Researcher: The target is an acyl-CoA dehydrogenase/oxidase N-terminal domain-containing protein.

Target sequence: MAPHPVVEYTSEASWAMVEDKFSPYAKETLAKLIAFLEEEILPASKLAHAQLPTDPEKRWKTIIPVIAELKEKAKKLGLWNLFLSKAHYPEYGVPLTNLEYAVMAEILGRGGHIAPEVVNCSAPDTGNMEVLARYGSPEQQKKWLVPLLNGEIRSAFAMTEKNVASSDATNIRTSIRREGDEIVINGHKWRVNLLENLFECSGAYH

Starting binder: MKEELIEELEELMERAKRLVDKLFDEGESDGIVVMIFMGKNGKPEAAVFPDDDSDSEEIPELQSLADQIVEVMNKLIEADH

Here is the predicted structure of the unmutated complex.
């Protein structure tokens, strides 16, 4: 029997230590993720970069065609929303444990920033979807969570006590300038930063 | 005009943060979240969590601030066209 493909990214000894913790579903999903990464996602990186407009103002409105195509493939392969555990979020989650997803996330990290986006596992959307799943009313989940889970919209910002850079009003001003401010200082960087978080966080261009 | 919108946005964000901190300190929830979404048409929208499950007047005030933040963001987006 051929070894599991994950051993190309870890050792046989390391895999043997956790292999018995993986369900058959998780082993199959991991193998599909690795094949999809190697055969589809990594080769698409140059095309995705070429399809991104050079005009910063147009970037925030742009759907990159090859990424949209890859997202549809990921959904068909069952490689979608892997971050969201059914054990914690029964209505929306996938049947992966935290250990199983941690291995998948490491594999996704090998695909730079584009791979997490293609499987709908990019920050900040993952955290925002977890907030919606945990705290959202049924109406909010239908309005916001379901479209986020389908990859139809994005979330750009969340404000909580812990997510703002400072609790001091003066530091909030400075920090807000740095969060939206990387965009604001140059007139267009604020919107570019929202778009750049989408595309620069994909990492495929480096 | 663009600078005025940026300043207005910063002031709205400061007011929203103070209200989030107040609601957290009062124990209304484990955390109050203001979340901004980018819809399919590129227009931002905002939601506050938890919404309207309490008798607190501060949740509607926070939602009003979030709506104003989105309105200023829309103006900034249109001003760059």
């Amino acid at each position: 029997m051929a070894p599991h493909p994950v051993v190309e990214y870890t050792s046989e000894a390391s895999w043997a230590m956790v292999e018995d913790k993986f369900s058959p579903y998780a082993k199959e999903t991991l193998a599909k993720l690795i094949a999809f990464l190697e055969e589809e996602i990594l080769p698409a990186s140059k095309l995705a970069h070429a399809q991104l407009p050079t005009d910063p103002e147009k970037r925030w409105k742009t759907i990159i065609p090859v990424i949209a195509e890859l997202k549809e493939k990921a959904k068909k392969l069952g490689l979608w929303n892997l971050f969201l555990s059914k054990a914690h979020y029964p209505e929306y989650g996938v049947p992966l444990t935290n250990l199983e997803y941690a291995v998948m996330a490491e594999i996704l990290g090998r695909g730079g920033h584009i791979a997490p986006e293609v499987v709908n596992c990019s920050a900040p959307d993952t955290g925002n979807m977890e907030v919606l799943a945990r705290y959202g009313s049924p109406e909010q989940q239908k309005k916001w969570l379901v479209p986020l889970l389908n990859g139809e919209i994005r979330s750009a910002f969340a404000m909580t006590e812990k997510n703002v850079a400072s609790s001091d009003a003066t530091n909030i001003r400075t920090s807000i300038r740095r969060e939206g401010d990387e965009i604001v200082i140059n007139g267009h960087k604020w919107r570019v930063n929202l778009l750049e978080n989408l595309f620069e966080c994909s990492g495929a261009y480096h | 005009m663009k600078e005025e919108l940026i300043e207005e946005l910063e002031e709205l964000m400061e007011r929203a943060k103070r209200l989030v901190d107040k609601l957290f300190d009062e124990g209304e929830s484990d955390g109050i979240v203001v979340m901004i979404f980018m819809g399919k048409n590129g227009k931002p929208e905002a939601a506050v969590f938890p919404d309207d499950d309490s008798d607190s007047e501060e949740i509607p005030e926070l939602q009003s601030l979030a709506d104003q933040i989105v309105e200023v963001m829309n103006k900034l987006i249109e001003a760059d066209h």

Modeller: Every structure and binding outcome here comes from prediction, not measurement.

Researcher: What do binder mutations M35I and F37M do? On the first strand, M35 touches target N128, V131 and L132, and F37 touches target L132, W144, L148 and S155.

Modeller: Predicted binding is stronger, so this mutant becomes the working design. I35 keeps target N128 and V131, and M37 keeps W144. Less bulk may let the strand settle better, though neither mutation is isolated.

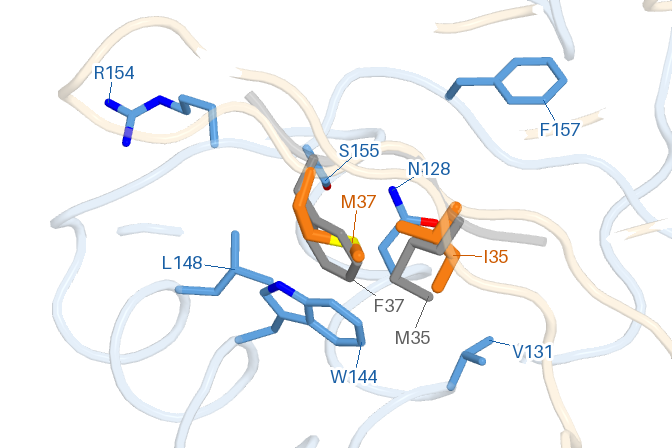
M35I and F37M near target N128, V131 and W144, with old side chains gray, new ones orange and target residues blue. The close-ups each come from a single predicted structure, whose polar contacts are dashed; the text goes by what most predictions agree on, which may be fewer bonds.

Researcher: Next come F49V and V70A. F49, on the second strand, contacts target V131, L132, Y135 and Q140; V70 has no lasting contact.

Modeller: The pair ranks higher and is kept. V49 retains target V131 and Y135, while binder M37 gains L132 and L148, and binder V48 makes a backbone hydrogen bond to Q140. Removing the ring may let neighbours approach.

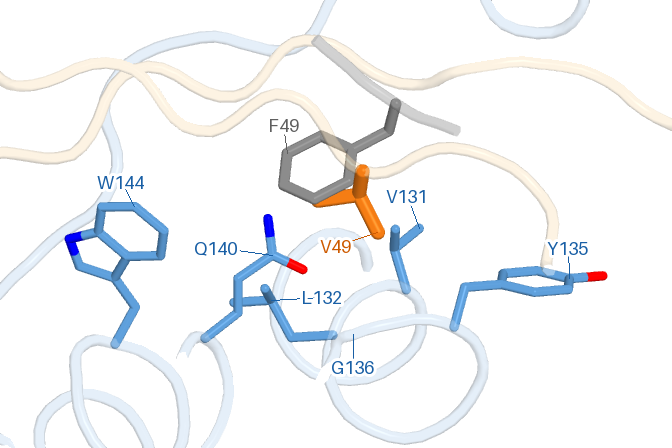
F49V beside target V131, L132 and Y135.

Researcher: What about F24Q with V48L? F24, on the first helix, rests against target E161, and V48 has that backbone bond.

Modeller: Predicted binding is much weaker. Both contacts survive, but binder V20 loses target T160 and binder I35 loses V131. Those small shifts hardly explain the drop.

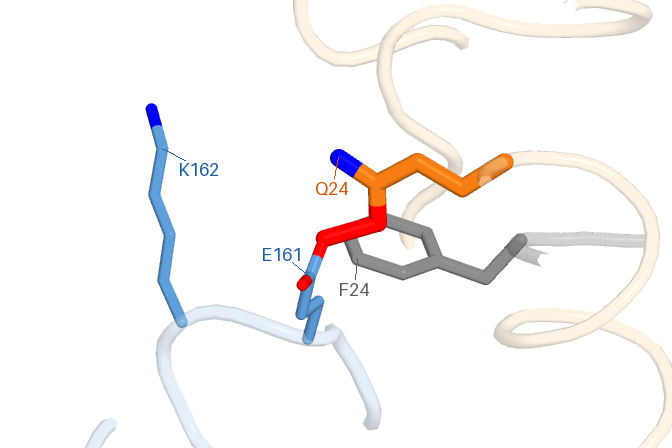
F24Q near target E161 and K162.

Researcher: And F24H with A47W? F24 meets target E161, and A47, on the second strand, lies against target W144.

Modeller: This mutant ranks far lower. H24 only grazes target E161. W47 adds Q140, but binder V48 loses its bond there and binder M37 loses L132 and L148. The large ring may wedge the strands away.

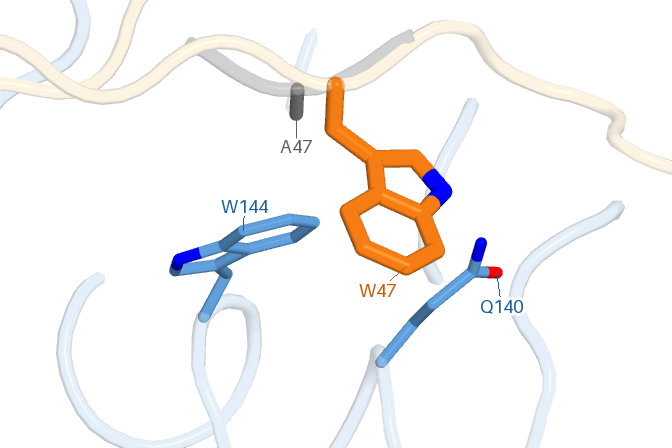
A47W beside target Q140 and W144.

Researcher: How about E10D and A47L? E10, on the first helix, touches target I176 and forms a salt bridge with R178; A47 meets W144.

Modeller: They are expected to hurt. D10, a carbon shorter, loses steady contact. L47 adds target Q140, but binder I35 and M37 shed contacts, again suggesting crowding.

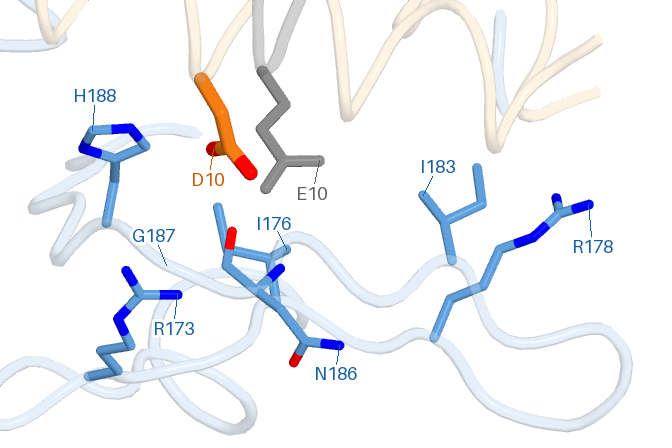
E10D near target I176 and R178.

Researcher: Take I6N with V48Q. I6, on the first helix, brushes target I183; V48's backbone bonds to Q140.

Modeller: The pair is predicted to weaken binding greatly. Q48 keeps the bond and N6 skims target R178, but the helix loses packing on target I176, M159 and T160. Polar replacements may unsettle the binder's own packing.

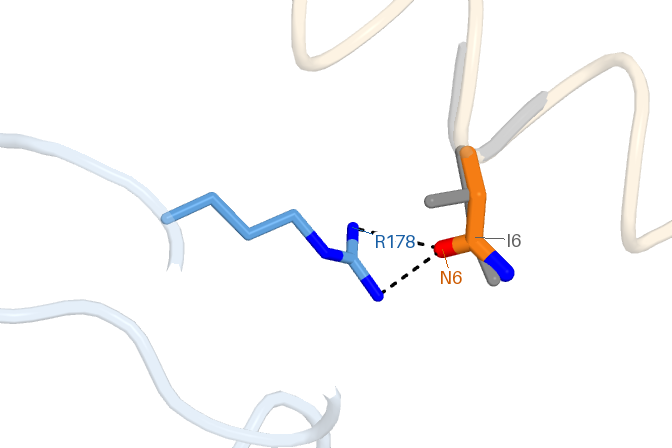
I6N near target R178, with the old binder laid onto the new pose.

Researcher: What of K2R and I36Y? K2 has no regular contact. I36, on the first strand, pairs its backbone with target A156 and F157 and leans on F157.

Modeller: The mutant ranks lower. R2 makes only glancing contacts. Y36 keeps the pairing and reaches target M159 and W190, but the binder moves and its first helix loses F157 and M159. Tyrosine may compete for that space.

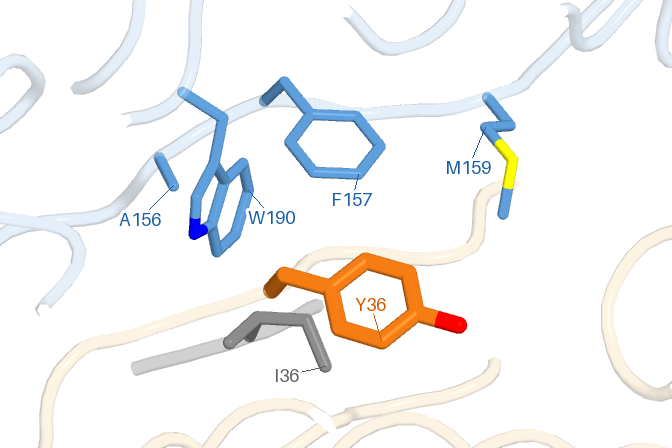
I36Y among target A156, F157, M159 and W190.

Researcher: And K17V with I36Q? K17, on the first helix, contacts target M159, and I36 sits on F157.

Modeller: Predicted binding is far weaker, with no reliable placement of the binder. Glutamine may suit that hydrophobic spot poorly, and valine is unfavorable in helices.

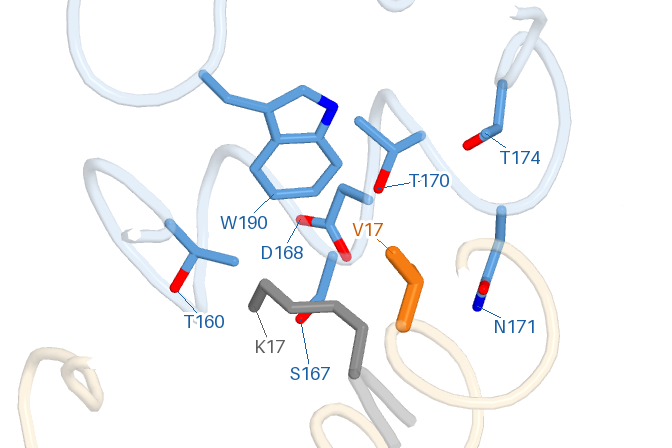
K17V near target T160 and T174.

Researcher: Consider K2G and A47K, replacing an unengaged lysine and the alanine against target W144.

Modeller: These are expected to hurt badly, and the pose is too uncertain to read contacts. Every larger residue at 47 comes in a lower-ranked mutant, suggesting limited room, though always with another mutation.

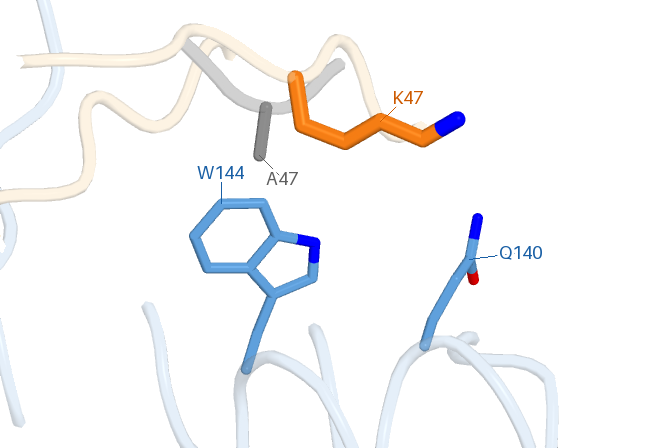
A47K near target Q140 and W144.

Researcher: What about E10L with L76I? E10 contacts target I176 and R178; L76, on the second helix, grazes target V192.

Modeller: Predicted binding is essentially unchanged, so the working design stays. I76 still grazes target V192. L10 lies against R178 and I183, while binder E3 takes up a salt bridge with R178, possibly compensating for the lost one.

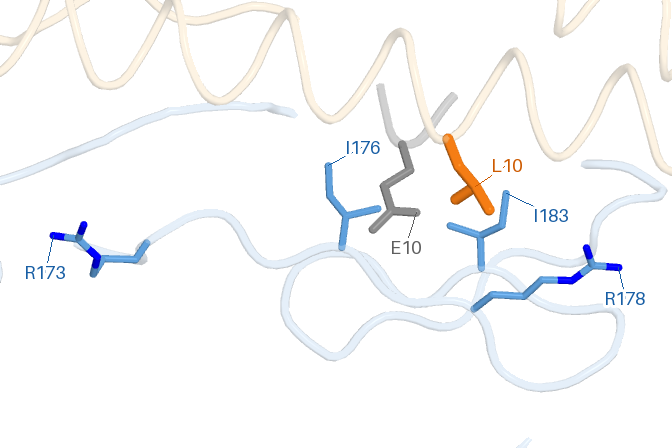
E10L beside target R178 and I183.

Researcher: Then E45W and H81R? E45, on the second strand, forms a salt bridge with target K143; terminal H81 touches target P56 and E57.

Modeller: This ranks much lower, without a trustworthy pose. Tryptophan cannot supply the charge pairing, which may matter, but the cause is unresolved.

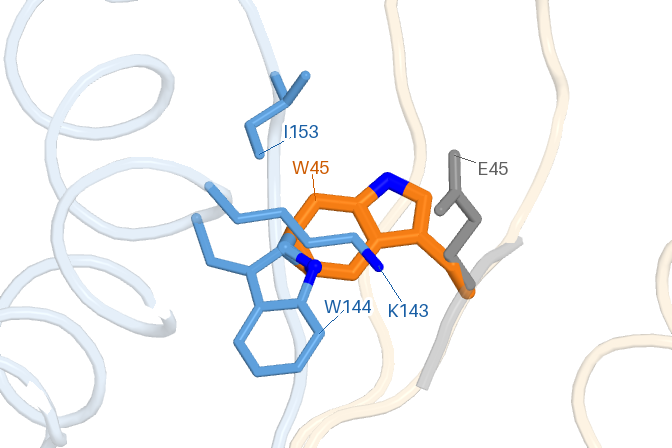
E45W near target K143 and W144.

Researcher: How do V34P and I77R fare? V34, on the first strand, pairs its backbone with target M159; I77, on the second helix, contacts target W60.

Modeller: Predicted binding is much weaker. R77 keeps target W60, but P34 bonds to A158 instead, the binder shifts, and its first helix loses I176 and T160. Proline lacks a backbone NH, so it probably disrupts strand pairing.

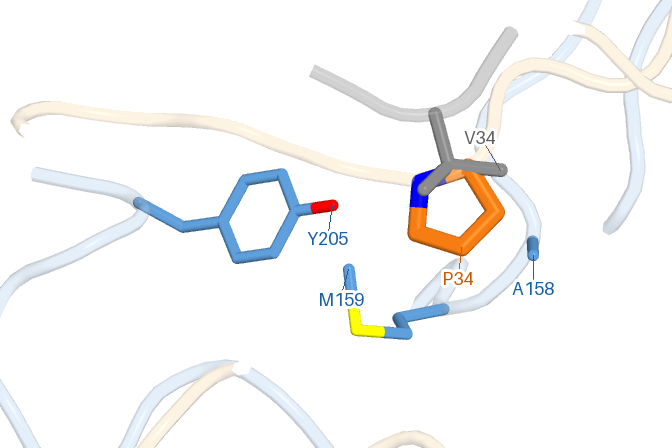
V34P beside target A158 and M159.

Researcher: Next, M13L and D80A. M13, on the first helix, contacts target F157, M159 and I176; D80, on the second, brushes target V192 and N193.

Modeller: They are predicted to strengthen binding and join the working design. L13 exchanges target M159 for I183, binder L9 also reaches I183, and binder I6 meets V192. Leucine may fit this hydrophobic patch better, though A80, barely reaching target N193, could contribute.

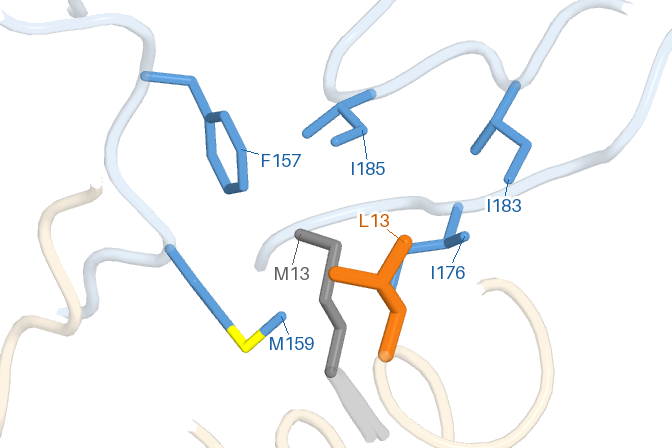
M13L among target F157, I176 and I183.

Researcher: And K2R with V33T? K2 now skims target D181 and N193; V33, on the first strand, touches target V131 and T160.

Modeller: This mutant ranks higher and is carried forward. T33 keeps both contacts and hydrogen-bonds to target T160, while binder I32 gains backbone pairing with E161. Threonine offers valine's shape plus a hydroxyl, a likelier explanation than the still peripheral R2.

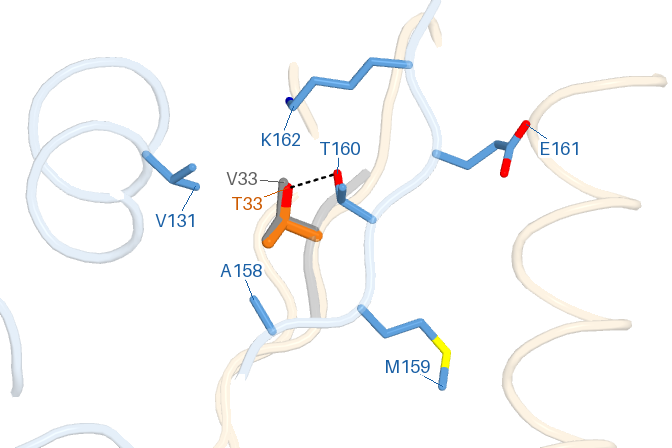
V33T beside target V131, T160 and E161.

Researcher: What about K17Q and H81N? K17 now lies against target T174 and I176, and H81 against E57.

Modeller: The ranking barely moves, and neither is kept. Q17 hydrogen-bonds to target T174 and N81 to K61, perhaps offset by lost packing, including binder L13 on target I183.

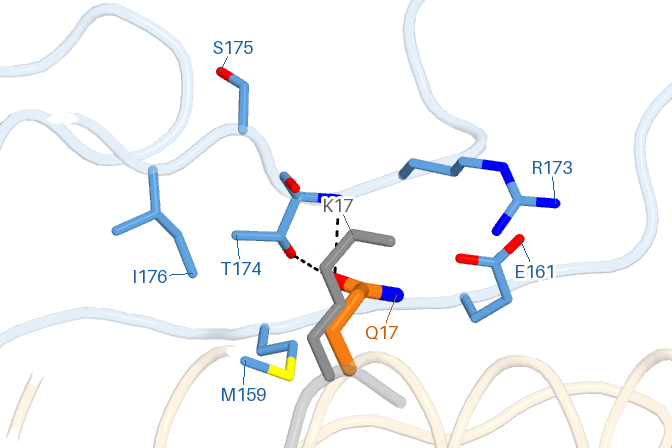
K17Q near target T174 and I176.

Researcher: Suppose K17Q, at the same target site, accompanies M38F. M38, on the first strand, pairs its backbone with target R154 and touches A156.

Modeller: Predicted binding is about level, leaving the working design unchanged. Q17 again bonds to target T174, and F38 adds W60 and S155. Binder L9 and L13 lose target I183, which may cancel the gains.

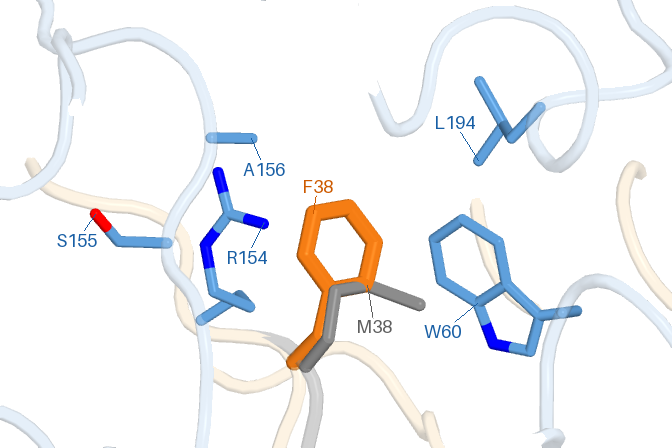
M38F near target W60, R154 and A156.

Researcher: And M38F, beside target R154 and A156, with K22E? K22, on the first helix, has no persistent contact.

Modeller: The combination is expected to hurt. E22 stays unengaged, F38 keeps the pairing but misses target W60, and the binder shifts, its first helix losing V192, I183 and I176. Since M38F is tolerated alongside K17Q, the charge reversal may contribute, though no direct contact shows how.

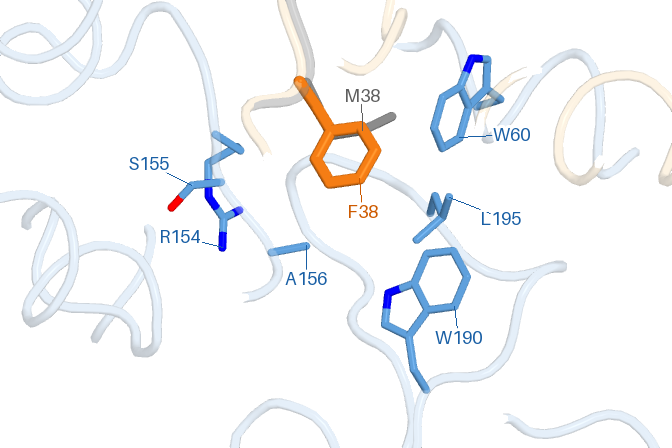
M38F beside target R154, S155 and A156.

Researcher: Which design comes out best?

Modeller: The one carrying K2R, M13L, V33T, M35I, F37M, F49V, V70A and D80A. It ranks far above the start, with a confidently predicted interface.

Final binder: MREELIEELEELLERAKRLVDKLFDEGESDGITVIIMMGKNGKPEAAVVPDDDSDSEEIPELQSLADQIAEVMNKLIEAAH

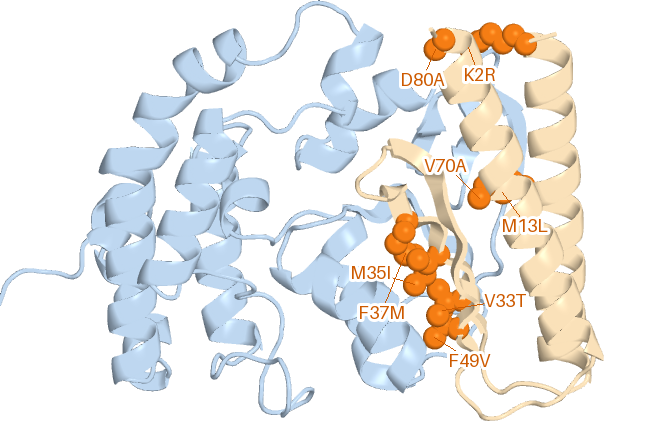
The final complex, with the target pale blue, the binder pale orange and changed side chains as orange spheres.

Researcher: What does this target want from a binder?

Modeller: The predictions favor a strand, binder positions 32 to 38, pairing its backbone along target R154 to E161, with threonine at 33 bonding to T160. They favor moderate hydrophobic side chains at binder 35, 37 and 49 against the target's helical face, V131 to W144, and isoleucine at 36 on F157.

On the first helix, they favor hydrophobic residues at 6, 9 and 13 around target I176, I183 and V192, phenylalanine at 24 by E161, and an acid able to reach R178. Binder I77 covers target W60.

Because the mutations come in pairs, the cautions are inferences: avoid proline in the pairing strand, aromatic bulk or glutamine at 36, anything large at 47, and replacing V48 or E45. Extra contacts at one position often come with losses elsewhere.